# Antibody Fv variants against BolA-like protein 2

The binder covers a mostly helical surface of BolA-like protein 2 from Cyclorrhapha. One helical stretch presents a tyrosine among charged and polar side chains, another presents leucines and an arginine, and neighbouring loops add tyrosine, glutamine and lysine. The binder is an antibody Fv with a heavy chain (HC) and a light chain (LC), each numbered sequentially.

Target sequence: MTQPNNRPGFITNSRLVPPAHTFGKKKTPKMSKYTAKYLEDKLKEQLQAQHVQVTDESDGCGGKFSVVIVSEAFKNKTLLQKHRLVNSTLAEELKEIHAFSQKSYTPEEWEKVQQQQQ

Starting design: VH: QVQLVQSGAEVKKPGASVKVSCKASGYTFIIFDMEWVRQAPRQGLEWMGEIFPRSGSTRLNQKFKDRVTMTRDTSTSTVYMELSSLRSEDTAVYYCARAIIVLGFDYWGQGTLVTVSS VL: DIVMTQTPLSLSVTPGQPASISCRSSQSLDEEDAVIKLYWYLHKPGQPPQLLIYEVSNRASGVPDRFSGSGSGTDFTLKISRVEAEDVGVYYCMQYRDGTYTFGGGTKVEIK

A model of the two together, with the target as the first chain:
């Protein structure tokens, strides 16, 4: 998934609230069985990351996440290669997560991003 | 510290089964695949298959698919490899190894010698 | 399945001299927009295998810089610039593609 401007296809999910546009159904909102903590732990260990931040954008229901990952594993990789590595790491989890965005940095890139935020 | 501690050496007759255990400690068991690799005398390393402890899903080398069963017990952080219908050529040292997507197999058990003799 | 062929089968090296080990795959390991998953391991007597190189050319933590890896497509090489006594053992390449791992047949390195 190439996201040059990091515009995710986020779909906001409430924990037990069905989508507002749905009528006459008993459809449970899409809930992932994965937590932000689980995803953080997996990404940190699997990518040997210096920093991982996972934000549950779906009010704790686990259907929508954004991630920031800082790892030397991204060195000398194109944006598409970084994307593929992260998606491969979470291949099983992404079958159930319906909106996922990533910002993946080397430590050097991350330092520049933090300098721009001062 | 990450450790993988395997069960002790086994001596078996042809036609029997052997079940080798691998107890993991020092990391979050359910976020890493576990691999099984063997080495017969005077031969190279041979990958047998893997198990994902969270789900119990396996992926097996086709050479072994009819004789290998891999299971796990998440409450004891232990994986098992059972090889049935043993033959003399199954005499080997059997290793478990933790897989990490970036680094391949980063931590290995001490090995379990299985000797198949009449 | 991808077959990995290593040459030579054994290598006897004078201490301080270079060594080169080749690993050839039966099909290309190149994938568009993916890194090549090619690894090198050293298996010393009485120890489990240890990782030396991952992603063709990256040294694992603690591996001396006399070890280097290179290659692409079907041809990969591990070089030891100056062989030391502690480098004795059997070297294996390993690949991962399409859900399977395959080891090369191994190259035994000895000091003469």
């Amino acid at each position: 998934m190439t996201q040059p401007n990091n515009r995710p296809g986020f779909i906001t999910n409430s924990r037990l609230v069905p989508p507002a546009h749905t009528f006459g159904k008993k459809k449970t909102p899409k809930m992932s069985k994965y937590t932000a903590k689980y995803l953080e732990d997996k990404l940190k260990e699997q990518l040997q990351a210096q920093h991982v931040q996972v934000t549950d954008e779906s009010d704790g229901c686990g259907g929508k996440f954004s991630v920031v990952i800082v790892s030397e594993a991204f060195k000398n990789k194109t944006l598409l290669q970084k994307h593929r590595l992260v998606n491969s790491t979470l291949a099983e989890e992404l079958k159930e997560i319906h909106a996922f965005s990533q910002k993946s940095y080397t430590p050097e890139e991350w330092e520049k991003v933090q300098q721009q935020q001062q | 510290q990450v450790q993988l501690v395997q069960s002790g050496a086994e001596v078996k007759k042809p036609g029997a089964s052997v079940k080798v255990s691998c107890k993991a400690s020092g990391y979050t068991f359910i976020i890493f695949d576990m691999e099984w690799v063997r080495q017969a005398p005077r031969q190279g390393l041979e990958w047998m298959g893997e198990i994902f402890p969270r789900s119990g899903s396996t992926r097996l080398n086709q050479k072994f698919k009819d004789r290998v069963t891999m299971t796990r017990d998440t409450s004891t952080s232990t994986v098992y490899m059972e090889l049935s219908s043993l033959r003399s050529e199954d005499t080997a040292v059997y290793y478990c190894a933790r897989a990490i997507i970036v680094l391949g197999f980063d931590y290995w058990g001490q090995g379990t010698l299985v000797t198949v003799s009449s | 399945d991808i077959v990995m062929t290593q040459t030579p089968l054994s290598l006897s090296v004078t201490p301080g001299q270079p060594a080169s080990i080749s690993c050839r795959s039966s099909q290309s390991l190149d994938e568009e927009d993916a890194v090549i998953k090619l690894y090198w391991y050293l298996h010393k007597p009485g120890q489990p295998p240890q990782l030396l190189i991952y992603e063709v050319s990256n040294r694992a933590s603690g591996v001396p810089d006399r070890f280097s890896g290179s290659g692409s497509g079907t041809d990969f090489t591990l070089k030891i610039s100056r062989v030391e006594a502690e480098d004795v053992g059997v070297y294996y390449c390993m690949q991962y593609r399409d859900g399977t791992y395959t080891f090369g047949g191994g190259t035994k390195v000895e000091i003469k």

At the start, CDR-H1 and CDR-H2 lie along the target from Tyr34 to Gln46, and CDR-H3 reaches from target Gln46 and Gln48 to Leu85 and Ser88. The LC meets target Lys77, Leu80 and Arg84. All structures and outcomes here are computed predictions, untested by experiment. Each candidate is made from and compared with the baseline, the best design so far.

1. With glutamate in place of HC Arg54 and glycine in place of LC Ala34, the candidate underperforms in silico. In the baseline, the CDR-H2 arginine lies against target Tyr34 and Tyr38, and the CDR-L1 alanine against target Arg84. The candidate cannot be placed reliably on the target, so its contacts are unknown. Either mutation may remove useful packing, and neither is kept.

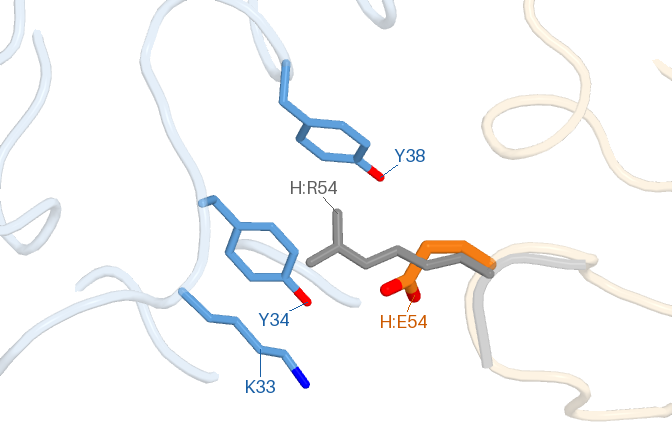
Glutamate (orange) in place of HC Arg54 (gray), laid onto the baseline pose, with target Lys33, Tyr34 and Tyr38 in blue. Here and below, any dashes link polar atoms that lie close in one sampled model; some don't hold up in repeat predictions, and the text doesn't count them.

2. Leucine in place of HC Ile100, in CDR-H3, performs about level with the baseline. Isoleucine touches target Gln46 and Gln48, whereas leucine touches only Gln46. Nearby, HC Ile101 loses its packing against Gln46, and HC Val102 trades target Leu47 for Leu85. The two hydrophobic isomers seem similarly suited to this polar spot, and isoleucine stays.

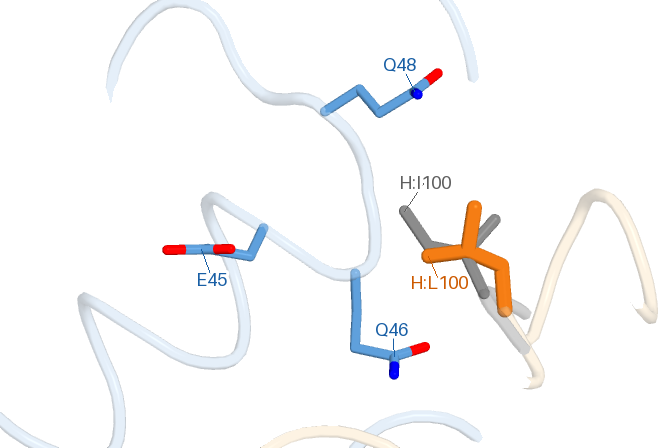
Leucine in place of HC Ile100, beside target Glu45, Gln46 and Gln48.

3. Aspartate in place of LC Glu32, in CDR-L1, makes no appreciable difference in silico. Both residues hydrogen-bond to target Arg84 through their own backbone, which probably explains why a shorter side chain of the same charge is tolerated. The baseline is unchanged.

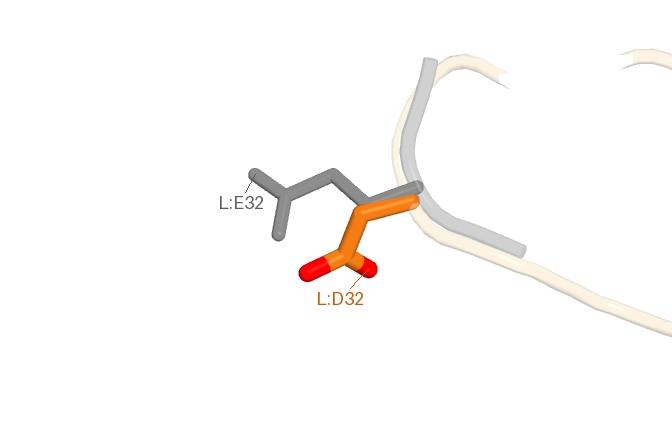
Aspartate in place of LC Glu32, with the baseline laid onto the new pose and no target residue near enough to draw.

4. This candidate carries valine in place of HC Ile31 and aspartate in place of HC Ile100, and it underperforms by a wide margin. In CDR-H1, HC Ile31 rests across target Tyr38, Asp41, Lys42 and Glu45, while its backbone bonds to Gln46. No dependable pose emerges for the candidate. Valine may cover less of the helix, and aspartate may be repelled by target Glu45, but their effects cannot be separated. Both are dropped.

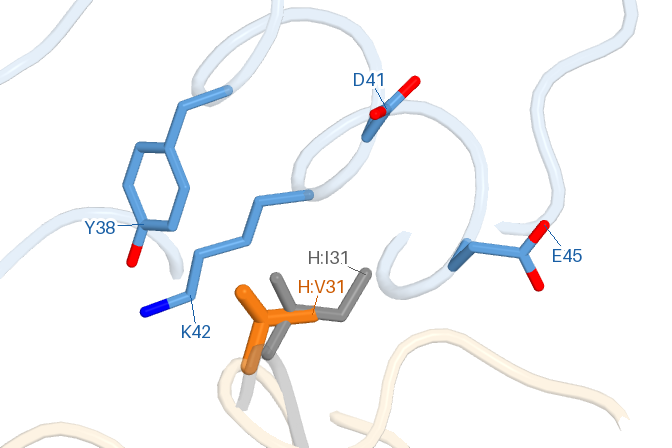
Valine in place of HC Ile31, laid onto the baseline pose, with target Tyr38, Asp41, Lys42 and Glu45.

5. Asparagine in place of HC Ile100 greatly outperforms the baseline in silico. Packing against target Gln46 and Gln48 gives way to a hydrogen bond with the Gln46 backbone. HC Thr28 also gains a hydrogen bond to target Glu45, HC Val102 moves from target Leu47 to Leu85, and HC Ile31 loses touch with target Asp41. A short, neutral amide plausibly satisfies a backbone group that a hydrocarbon cannot. This candidate becomes the baseline.

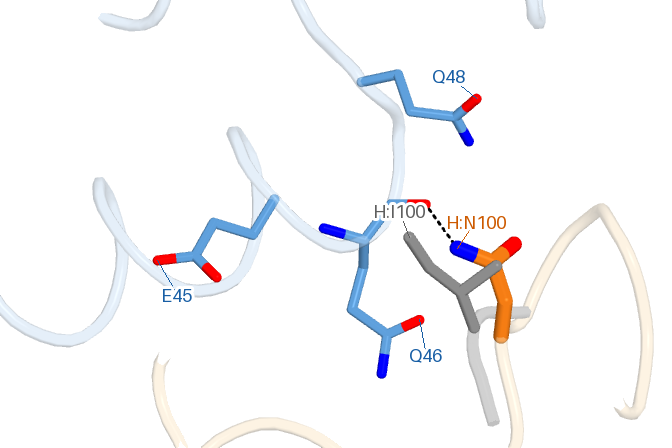
Asparagine in place of HC Ile100, beside target Glu45, Gln46 and Gln48.

6. Phenylalanine in place of HC Asn100, together with glycine in place of LC Ala34, underperforms heavily. The modelled complex is too uncertain to assign contacts. A phenyl ring cannot reproduce the asparagine's bond to the target Gln46 backbone, and glycine lacks the methyl group that meets target Arg84, so both may contribute. Neither is carried forward.

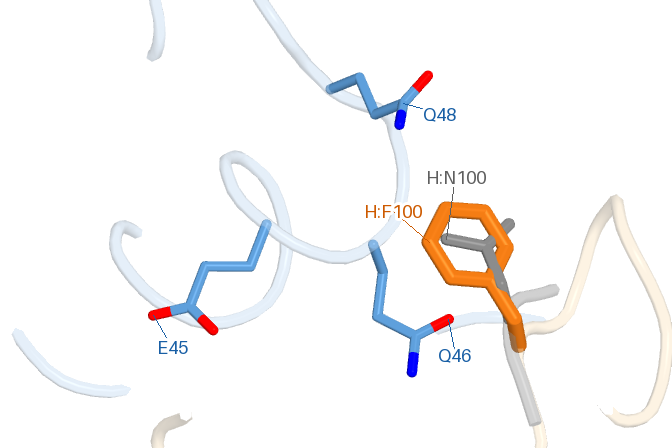
Phenylalanine in place of HC Asn100, with target Glu45, Gln46 and Gln48.

7. With tyrosine in place of HC Ile30 and glutamine in place of HC Asn100, the design underperforms by a large margin. The tyrosine, in CDR-H1, touches target Tyr38 as the isoleucine does, and glutamine keeps the bond to the target Gln46 backbone. HC Ile31, however, loses its contact with Tyr38. The ring may crowd its neighbour, or the longer amide may fit less comfortably; the contacts do not settle which. The baseline stands.

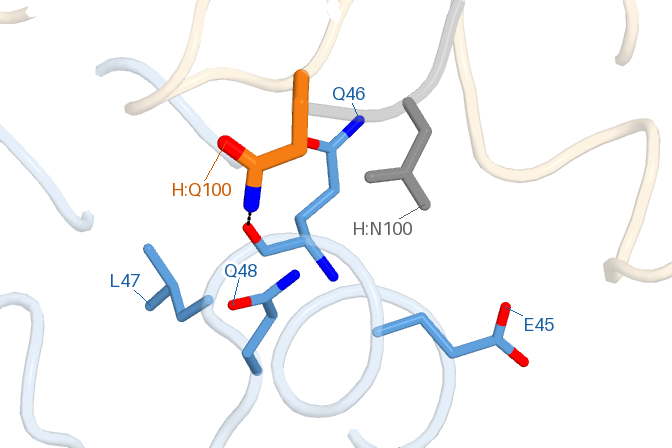
Glutamine in place of HC Asn100, near target Glu45, Gln46, Leu47 and Gln48.

8. Alanine in place of HC Ile31 and arginine in place of HC Phe32 together underperform severely in silico. Alanine keeps the backbone bond to target Gln46 and the contact with Glu45, but no longer reaches Tyr38 or Lys42. Where phenylalanine lies against target Glu45 and Gln46, arginine packs and forms a salt bridge with Glu45, and hydrogen-bonds to that residue's backbone and to Gln48. The binder shifts, parting HC Thr28 from target Glu45, HC Phe52 from Glu92 and HC Val102 from Leu85. The new polar bonds apparently cannot offset these losses, and the pair is dropped.

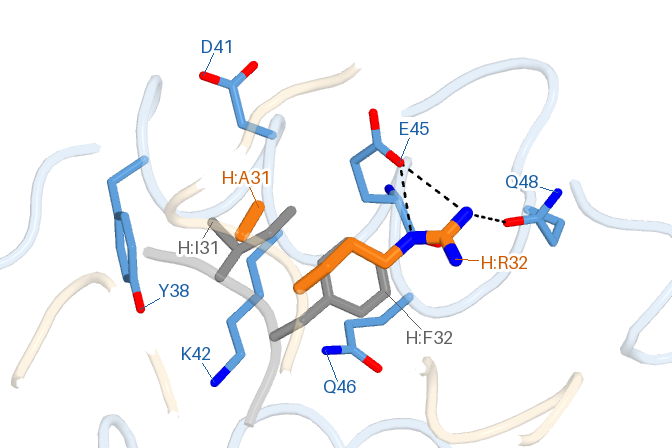
Alanine in place of HC Ile31 and arginine in place of HC Phe32, with target Tyr38, Asp41, Lys42, Glu45, Gln46 and Gln48.

9. Tyrosine in place of HC Asn100 strongly underperforms. It leans on target Gln46 without bonding to its backbone, and the bond between HC Thr28 and target Glu45 also disappears. As a lone mutation, it supports the inference that this site prefers a compact hydrogen-bonding group to a bulky ring. Asparagine stays.

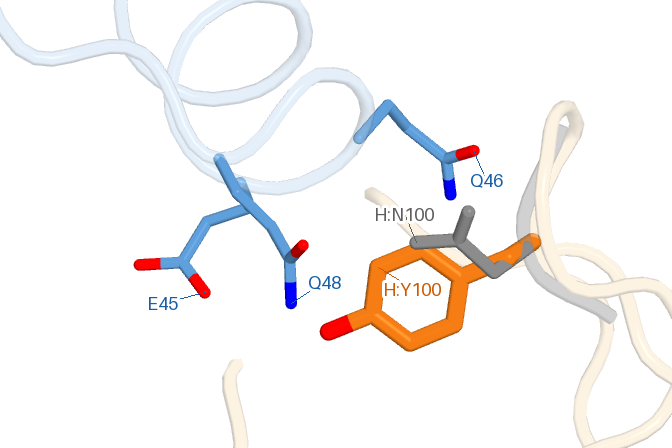
Tyrosine in place of HC Asn100, beside target Glu45, Gln46 and Gln48.

10. The candidate with phenylalanine in place of HC Ile31 and histidine in place of HC Arg54 outperforms the baseline in silico. In an adjusted pose, phenylalanine retains the isoleucine's contacts and also reaches target Asp41. Histidine stays against target Tyr34 and Tyr38 but lacks the bond that the baseline's arginine makes to the target Lys33 backbone. Flat rings may suit this tyrosine-bearing surface, although neither mutation can be credited alone. Both enter the baseline.

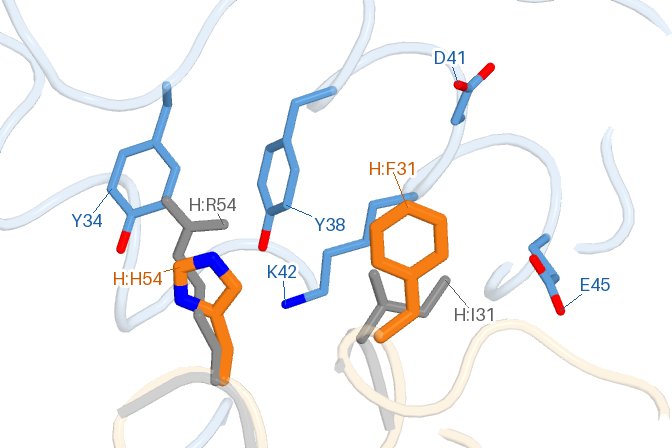
Phenylalanine in place of HC Ile31 and histidine in place of HC Arg54, with the earlier binder laid onto the new pose beside target Tyr34, Tyr38, Asp41, Lys42 and Glu45.

11. With glutamate in place of LC Ala34, the candidate underperforms sharply. Alanine sits against target Arg84, but glutamate, despite its complementary charge, finds no stable partner. The binder moves, and Arg84 loses both its salt bridge with LC Glu31 and its bond to the LC Glu32 backbone. A small side chain probably lets this already acidic loop settle around the arginine, and alanine is retained.

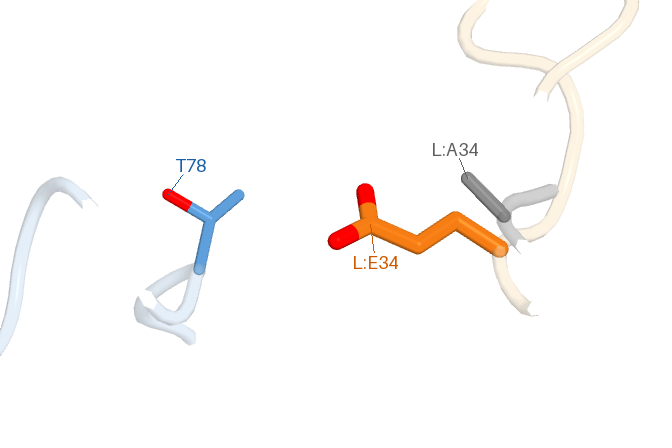
Glutamate in place of LC Ala34, with the baseline laid onto the new pose near target Thr78.

12. Tyrosine in place of HC Phe31, combined with tyrosine in place of HC Thr58, underperforms by a wide margin in silico. HC Tyr31 touches the same target residues as phenylalanine, and HC position 58, in CDR-H2, has no lasting target contact before or after. The pose changes, but the contacts do not explain the result. Both mutations are discarded.

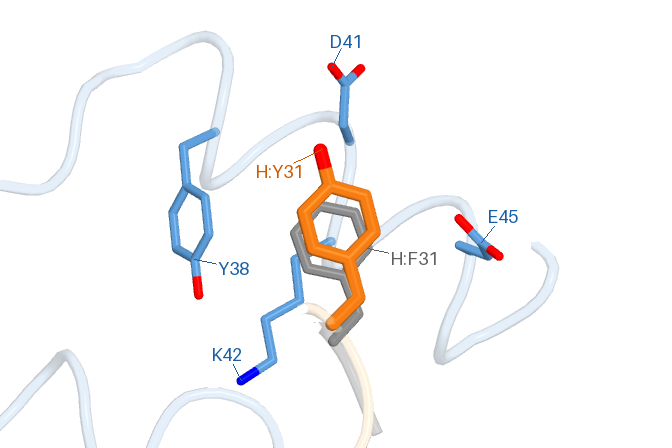
Tyrosine in place of HC Phe31, with target Tyr38, Asp41, Lys42 and Glu45.

13. Histidine in place of HC Phe32 roughly matches the baseline. As the binder repositions, the ring stays against target Glu45, gives up packing against Gln46 and hydrogen-bonds to both. Polar bonding seems to balance the lost packing, and phenylalanine remains.

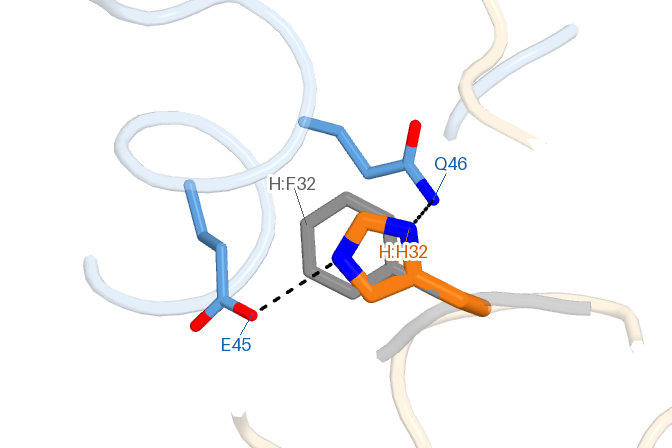
Histidine in place of HC Phe32, beside target Glu45 and Gln46.

14. Glutamate in place of LC Val35, in CDR-L1, greatly underperforms in silico. It keeps the valine's packing against target Lys77 and adds a salt bridge to it, with a change of pose. These contacts alone do not account for the drop. One possibility is that Lys77, already paired with LC Glu55, offers too little to repay another negative charge among acidic neighbours. Valine is kept.

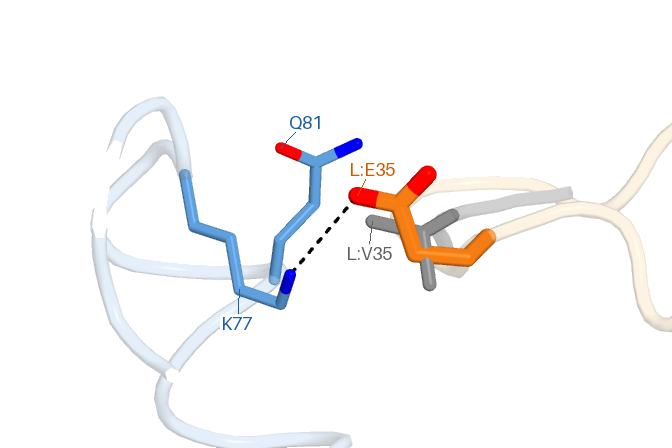
Glutamate in place of LC Val35, with target Lys77 and Gln81.

15. Glutamine in place of HC Ala99 and leucine in place of LC Asp33 leave performance about the same. Either residue at HC position 99, in CDR-H3, only grazes target Gln46. Leucine meets target Leu80 as aspartate does, while the LC Glu32 backbone loses its bond to target Arg84. The positions may be tolerant, or the effects may cancel. The baseline does not change.

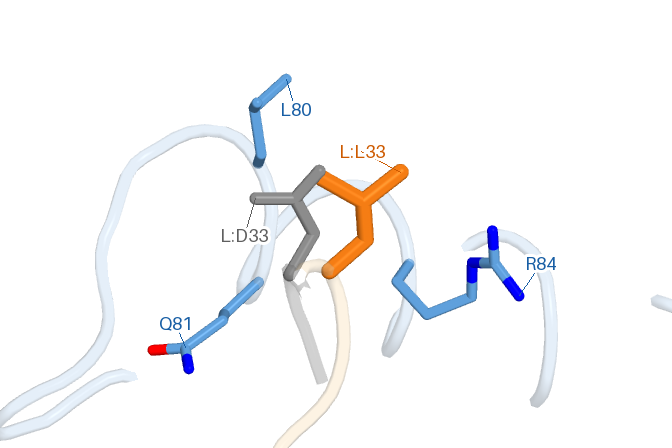
Leucine in place of LC Asp33, near target Leu80, Gln81 and Arg84.

16. With asparagine in place of HC Phe52, in CDR-H2, the candidate outperforms the baseline in silico. Phenylalanine presses against target Glu92, whereas asparagine only brushes it in a shifted pose. No added contact explains the gain, but a smaller polar residue may leave the carboxylate better hydrated or let the binder settle differently. The mutation is carried forward.

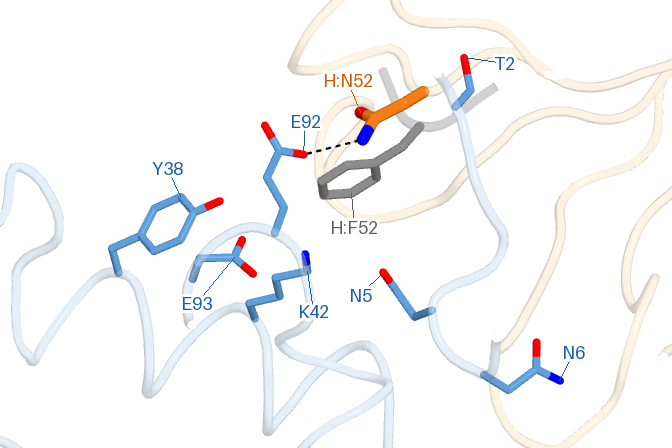
Asparagine in place of HC Phe52, with target residues including Tyr38, Lys42, Glu92 and Glu93.

Candidate 16 is the best design overall. It far outperforms the start in silico, and its interface is predicted with confidence. It differs from the start by HC Phe31, Asn52, His54 and Asn100, with the LC unchanged.

Final design: VH: QVQLVQSGAEVKKPGASVKVSCKASGYTFIFFDMEWVRQAPRQGLEWMGEINPHSGSTRLNQKFKDRVTMTRDTSTSTVYMELSSLRSEDTAVYYCARANIVLGFDYWGQGTLVTVSS VL: DIVMTQTPLSLSVTPGQPASISCRSSQSLDEEDAVIKLYWYLHKPGQPPQLLIYEVSNRASGVPDRFSGSGSGTDFTLKISRVEAEDVGVYYCMQYRDGTYTFGGGTKVEIK

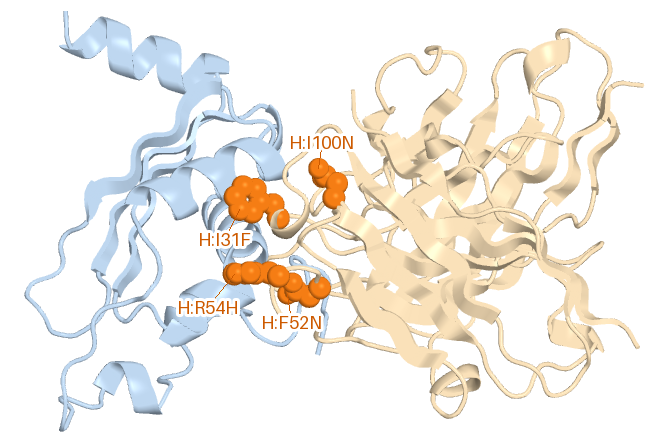
The whole final complex, with the target in pale blue, the binder in pale orange and side chains that differ from the start as orange spheres.

Against this target, the predictions favor hydrogen bonds around target Glu45 and Gln46, flanked by packing. The clearest preference is a short, neutral amide at HC position 100, bonded to the Gln46 backbone. The backbones of HC Phe31 and Ile101 also bond to Gln46, HC Thr28 bonds to Glu45, and HC Ile101 and Val102 cover target Leu85. HC Phe31 and His54 are favored as a pair around target Tyr38. HC position 32 accepts phenylalanine or histidine, and HC position 52, near target Glu92, does better with a small polar residue than with phenylalanine.

On the LC side, the predictions favor keeping small LC Ala34 against target Arg84, alongside the LC Glu31 salt bridge, and nonpolar LC Val35 against target Lys77, alongside the LC Glu55 salt bridge. They disfavor glutamate at LC position 34 or 35 and an aromatic ring at HC position 100. Smaller residues at HC position 31 and glycine at LC position 34 also warrant caution, though they appear only in combined mutations. An extra salt bridge does not by itself predict a better design, so a new charge is best judged by how well the surrounding interface holds its position.